Tuning a nanobody against a BolA-like protein

The target, a BolA-like protein from Ustilaginomycotina: MSVEESIRAKLTGEFSPAHLFIRNDSSKHAHHAAMVAQGGGNGETHFFVELVSDAFAGKTHIARHRAVNALLAPEFERGLHALSLRLKTPAEVAKEQQGCCSSQA

The starting nanobody: EVQLVESGGGLVQAGGSLRLSCVASGISSRTYQMAWYRQPPGNERDWVATIYDENKNDADSVKGRFTVSRDNAKNTLYLQMNSLEPEDTATYYCWDWKGRIWGQGTLVTVSS

Structure prediction before any mutation:
Amino acid sequence: MSVEESIRAKLTGEFSPAHLFIRNDSSKHAHHAAMVAQGGGNGETHFFVELVSDAFAGKTHIARHRAVNALLAPEFERGLHALSLRLKTPAEVAKEQQGCCSSQA
Amino acid sequence: EVQLVESGGGLVQAGGSLRLSCVASGISSRTYQMAWYRQPPGNERDWVATIYDENKNDADSVKGRFTVSRDNAKNTLYLQMNSLEPEDTATYYCWDWKGRIWGQGTLVTVSS
């Protein structure tokens, strides 16, 4: 099972998502000094994850990030280097599309 | 470029069924993650059901009653709604995660 498949399975099982999007960004970061020292990694080192779940209701952004990072600790031991996370509830997603950029009186 | 058009809404009595459709145009649906949301009168838009790849999920409020499905040949997302209740009354919207766009909505009214 690839790192991406493992991430998808764990996030699906733990959070029952309203939305889950995973993008492999490893090629964009193969030139980083840390990745150069590692020989460019195994091609599964950097991921962007957008996860929308009611399980995040009432949790701070820090608590959400901690929960995801803790769940994926084994993947970080297998060569995952970085996760860029966007962690929201479905209600937050609906509000973003309605209220973006118009907060002036 | 991407457009979503919902249809199939209407007036139905409690206990009845409706099937909603959302036709997507403008790009391939093969990799799309799509969802149904609904907005009850005077309330915020709530998530109802999602389909992505080989997975489906739905909100607890509709579990066992609504089924999301997709016909990739027609670029159409469906919502089969059974055992409808008055609290299911809402405008139902199709949402495309890749395009970050909503359809125009289709009104479902459930009378007791």

The site spans target strand residues A18, H19, L20, E50, V52 and R86, loop residues S16 and P17, and helical positions including P90, V93, A94, K95 and Q97. The nanobody meets it with all three CDR loops and several framework side chains. All structures and outcomes here are computed predictions, and none is measured in an assay.

Numbering is sequential along each chain, with no antibody scheme. Target residues are labelled as such, and all others are the nanobody's. Each trial is compared with the parent, the best design so far.

Q: D58 in CDR2 has no lasting contact with the target. What does D58->Y do?

A: It is predicted to be advantageous and becomes the parent. Y58 makes no lasting contact either, so the effect is probably indirect. W97 trades its hydrogen bond to target H19 for packing and a backbone hydrogen bond at target A18, while N57 loses its bond to the backbone of target S16.

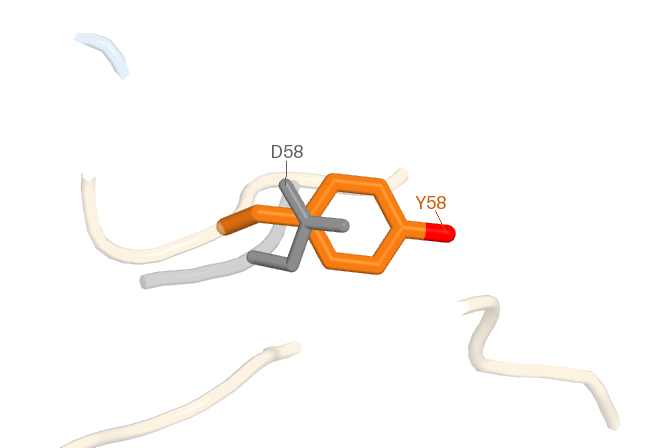
D58->Y, with the old side chain gray and the new one orange; target residues, blue in close-ups, are too distant to be drawn here. Dashes in these pictures mark polar contacts in a single prediction; the text counts only contacts that most of the models share.

Q: In CDR2, Y52 hydrogen-bonds to target T12 and rests on target L20. K56 and CDR3's K98 make no lasting contact. How does Y52->F/K56->A/K98->Y fare?

A: It is far superior by the score, and all three substitutions are kept. The pose shifts, with F52 against target H19, Y98 against target F21, and A56 still free. Aromatic packing along this strand may explain the gain, but no single substitution can be credited.

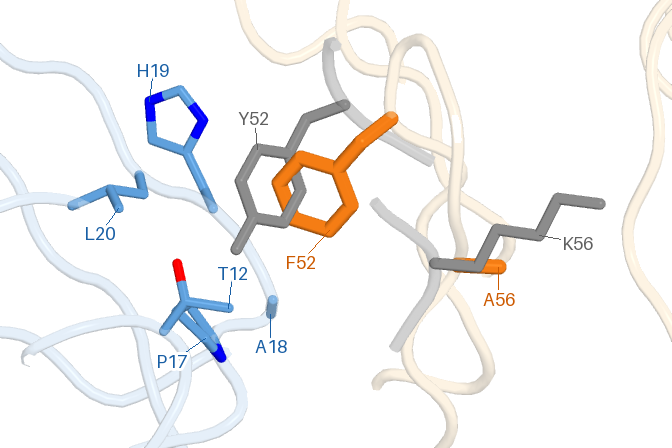
Y52->F/K56->A near target T12, H19 and L20.

Q: Q33 in CDR1 hydrogen-bonds to target H19 and the backbone of target L20. With F52 and Y98 packed as just described, what follows from Q33->N/F52->L/Y98->R?

A: The set is predicted to be severely damaging. L52 still reaches target H19, but N33 only grazes it and R98 finds no partner. Y37 loses a hydrogen bond to the backbone of target P90, and W97 lets go of target A18. Lost polar bonds and lost rings could both contribute.

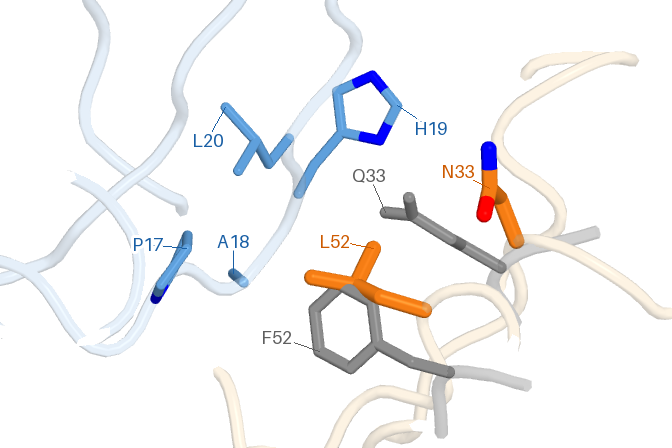
F52->L/Q33->N beside target A18, H19 and L20.

Q: T50 in CDR2 packs against target A18 and hydrogen-bonds to its backbone. In CDR3, W95 lies on target V93 and Q97, and R100 forms a salt bridge with target E50, close to the like-charged target R86. What about T50->A/W95->G/R100->G?

A: This trial is far inferior by the score, and no reliable complex emerges. A hydroxyl, a large ring and a charge disappear together, so the blame cannot be divided.

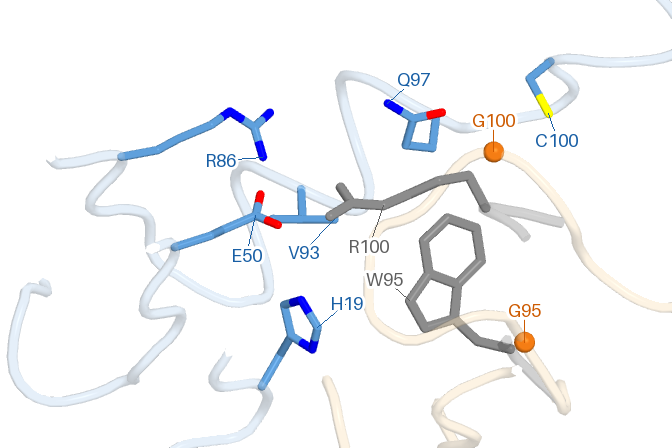
R100->G/W95->G laid onto the parent's pose, near target E50, R86, V93 and Q97.

Q: S29, R30 and Y32 in CDR1 have no lasting target contacts. How does S29->I/R30->K/Y32->N compare?

A: It is superior by the score and becomes the parent. The new side chains also stay off the target, so the contacts do not explain the gain.

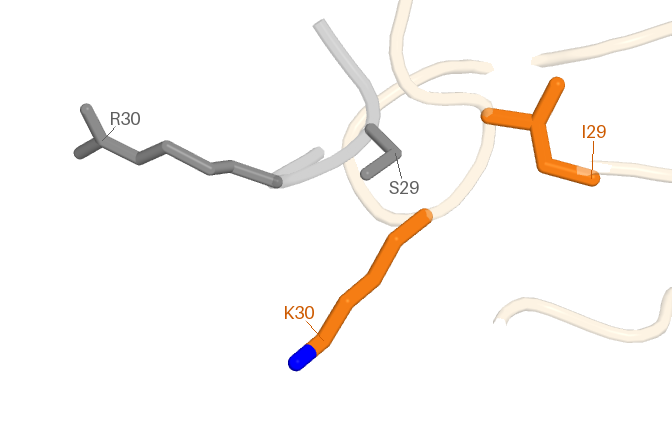
S29->I/R30->K, with no target residue near enough to draw.

Q: T50 holds target A18 through packing and a backbone hydrogen bond. What happens with T50->I?

A: Severe damage is predicted, and the nanobody has no dependable placement. Isoleucine keeps threonine's branching but replaces the hydroxyl with a larger nonpolar group, suggesting that the hydrogen bond, the small size or both matter.

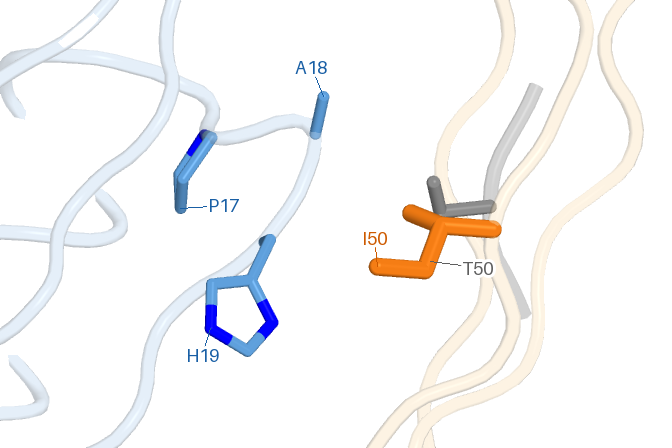
T50->I beside target P17, A18 and H19.

Q: At the same contact with target A18, what does T50->W do?

A: By the score it is far inferior, again without a credible pose. The bulky indole probably cannot fit where a small hydroxyl meets the target backbone.

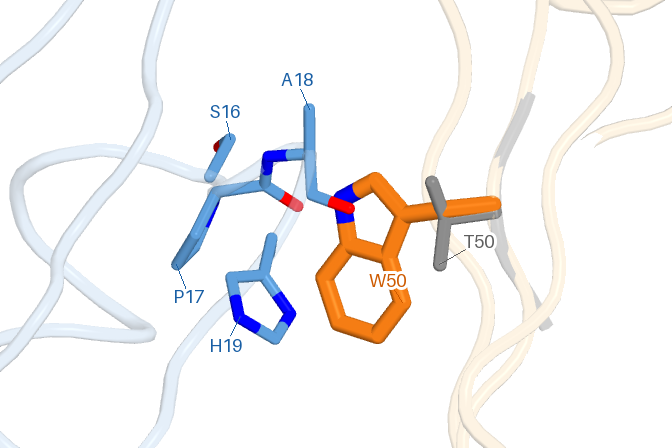
T50->W laid onto the parent's pose, near target P17, A18 and H19.

Q: Q33 bonds to target H19 and the backbone of target L20. What is the effect of Q33->N alone?

A: It is predicted to be severely damaging. N33 only brushes both partners, and N57 stops packing on target S16. The same amide on a chain one carbon shorter apparently cannot reach. This substitution could by itself account for the earlier loss with Q33->N/F52->L/Y98->R.

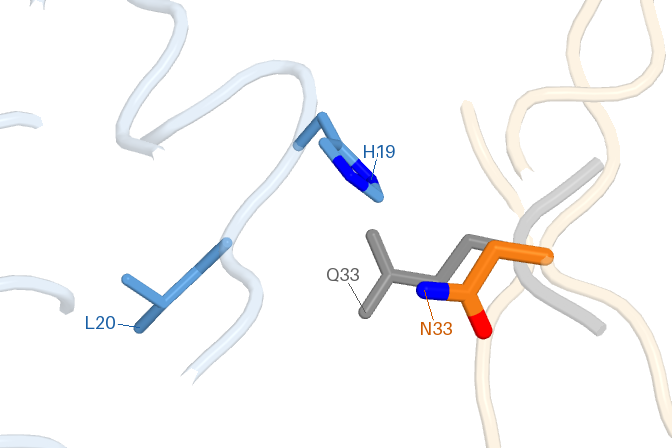
Q33->N facing target H19 and L20.

Q: Starting from those same two hydrogen bonds, how does Q33->S fare?

A: It is inferior by the score, though less so than asparagine. S33 scarcely meets target H19, and N57 again leaves target S16. Short reach fits both results, but the contacts do not show why serine costs less.

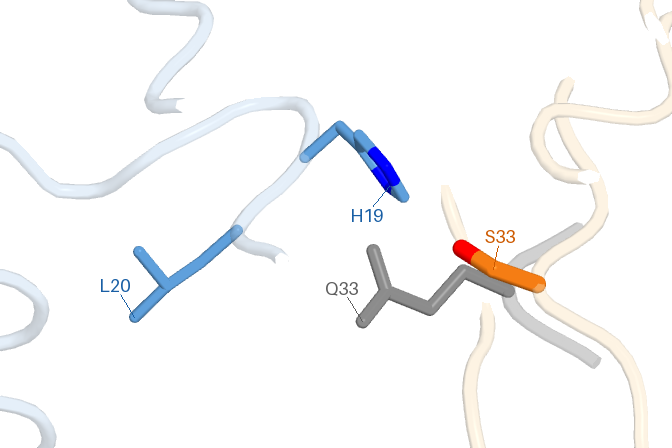
Q33->S facing target H19 and L20.

Q: N57 in CDR2 rests on target S16 and hydrogen-bonds to the backbone of target P17. What comes of N57->F?

A: The substitution is predicted to be damaging. F57 packs against target T12, S16 and P17 but cannot form the hydrogen bond. Broader contact seems a poor exchange for a polar partner to this loop's backbone.

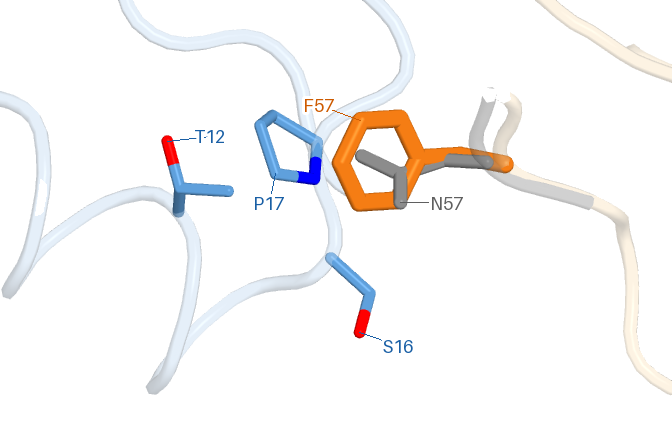
N57->F beside target T12, S16 and P17.

Q: R100 pairs with target E50, sits near target R86 and makes a backbone hydrogen bond with target Q97. What does R100->I do?

A: The result is far inferior by the score, with no trustworthy pose. Isoleucine is short and uncharged, so the salt bridge is probably worth more than any relief from repulsion by target R86.

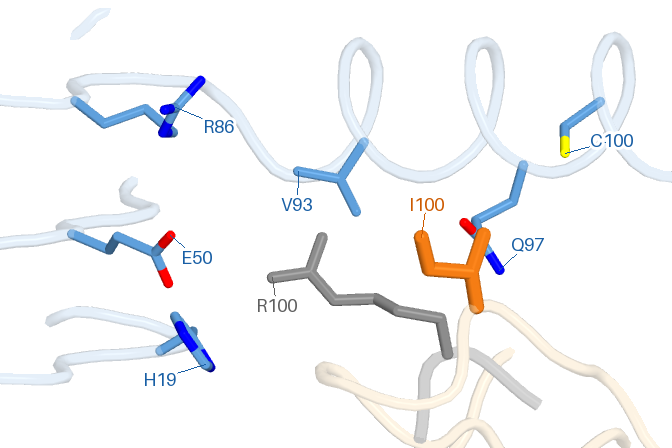
R100->I near target E50, R86 and Q97.

Q: Q33 bonds to target H19 and L20, and F52 lies on target H19. W97 in CDR3 covers target A18, H19, V52 and V93 and bonds to the backbone of target A18. How does Q33->N/F52->W/W97->M perform?

A: It is predicted to be severely damaging, and no convincing complex forms. Q33->N is already very costly alone, so this says little about the other two substitutions.

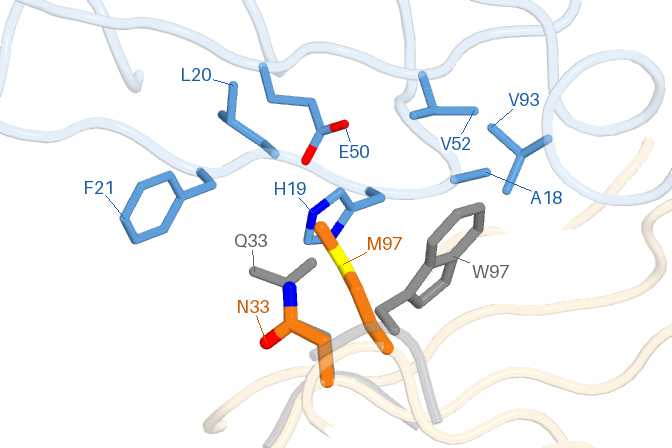
W97->M/Q33->N laid onto the parent's pose, around target A18, H19, L20, V52 and V93.

Q: In the current parent, Y98 joins F52 against target H19, to which Q33 hydrogen-bonds. What about Q33->L/F52->R/Y98->A?

A: The variant is far inferior by the score and lacks a reliable pose. Leucine cannot make glutamine's hydrogen bonds and both rings are gone, which plausibly leaves target H19 poorly held.

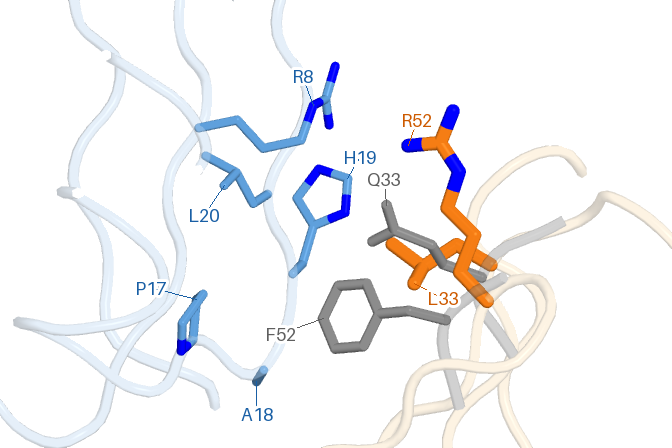
Q33->L/F52->R near target R8, H19 and L20.

Q: F52 and Y98 lie against target H19, while R100 pairs with target E50. What follows from F52->L/Y98->L/R100->K?

A: This set is predicted to be damaging. Neither leucine keeps a lasting contact, and K100 rests on target Q97 without the salt bridge. Similar hydrophobicity and charge seem insufficient without the original shapes, although the three effects are not separated.

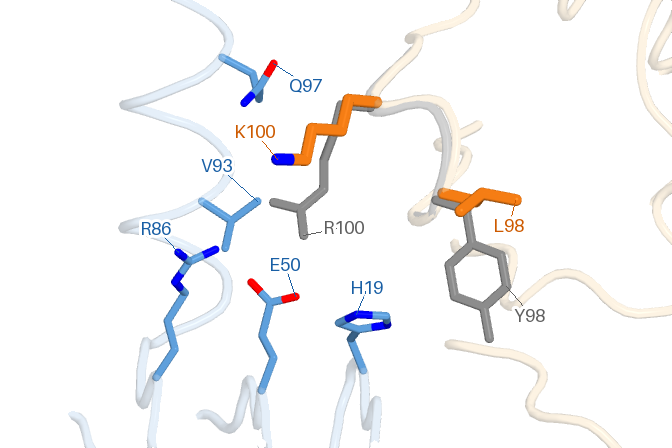
R100->K/Y98->L near target H19, E50 and Q97.

Q: T31 in CDR1 and N55 in CDR2 make no lasting contact, whereas W97 spans target A18, H19, V52 and V93. How does T31->N/N55->G/W97->F compare?

A: It is inferior by the score. N31 and G55 stay free, and F97 lies on target H19, F21 and E50. Y37 and W95 gain contacts with target H19, but Q33 loses its bond there, Y37 its bond to target P90, and N57 its packing on target S16. Phenylalanine lacks the indole NH that can bond to target A18, a plausible cause that this trial does not isolate.

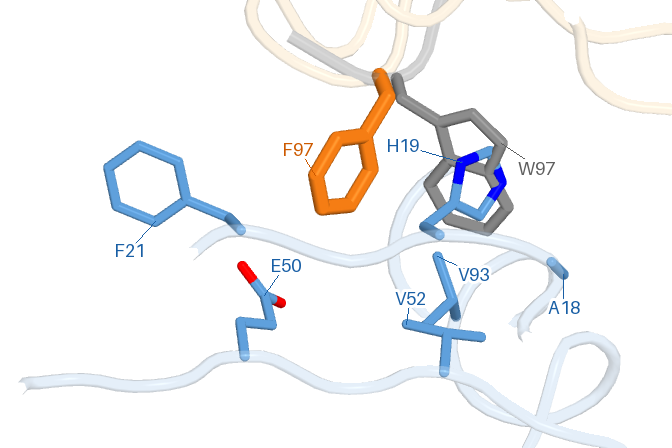
W97->F among target A18, H19, F21, E50, V52 and V93.

Q: F52 and Y98 contact target H19, and N57 holds target S16 and P17. What does F52->S/N57->G/Y98->W do?

A: Severe damage is predicted, with no dependable placement. Losing the F52 ring and the N57 amide may be responsible, and the effect of W98 alone is unknown.

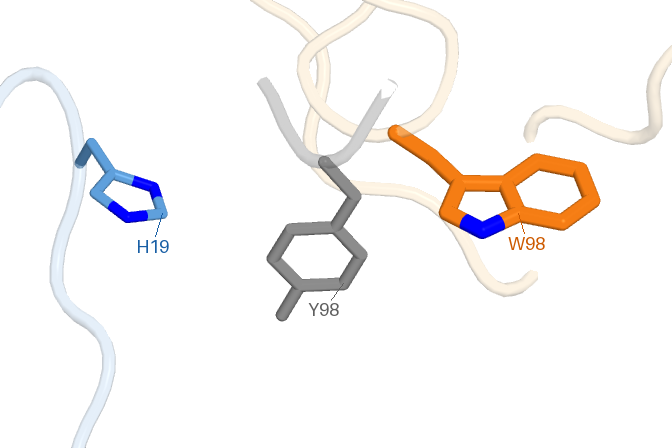
Y98->W beside target H19.

The best design carries S29->I/R30->K/Y32->N/Y52->F/K56->A/D58->Y/K98->Y. It is far superior to the start by the score, and its interface is confidently predicted.

Its sequence is: EVQLVESGGGLVQAGGSLRLSCVASGISIKTNQMAWYRQPPGNERDWVATIFDENANYADSVKGRFTVSRDNAKNTLYLQMNSLEPEDTATYYCWDWYGRIWGQGTLVTVSS

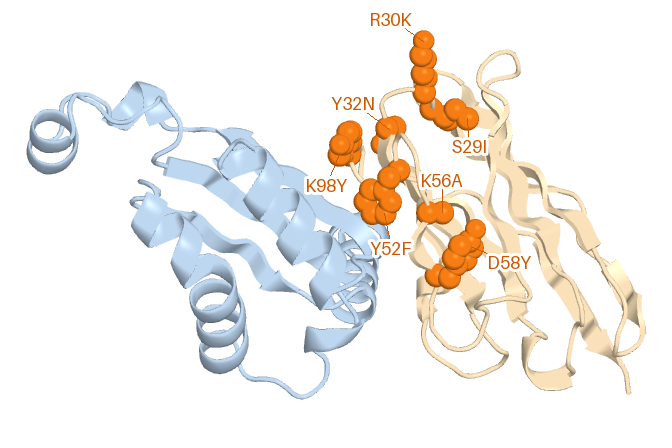
The final complex, with the target pale blue, the nanobody pale orange and side chains that differ from the start as orange spheres.

For this target, the predictions favor precise hydrogen bonding along its S16 to L20 stretch. That means glutamine's long amide at nanobody position 33, threonine's small hydroxyl at 50 and asparagine's amide at 57. They also favor arginine at 100, reaching target E50. Each of these choices is supported by single substitutions.

Combined substitutions suggest, less firmly, that target H19 suits aromatic neighbors: F52, Y98 and W97, which also bonds to the backbone of target A18. Y37, E44, W47, W95 and W102 cover the target's helical stretch from P90 to Q97, but none is tested alone.

The predictions argue against shortening Q33, putting larger nonpolar side chains at 50 or 57, replacing R100, or stripping the rings around target H19. Positions outside the interface in CDR1 and CDR2 can offer predicted gains, though the contacts do not say why.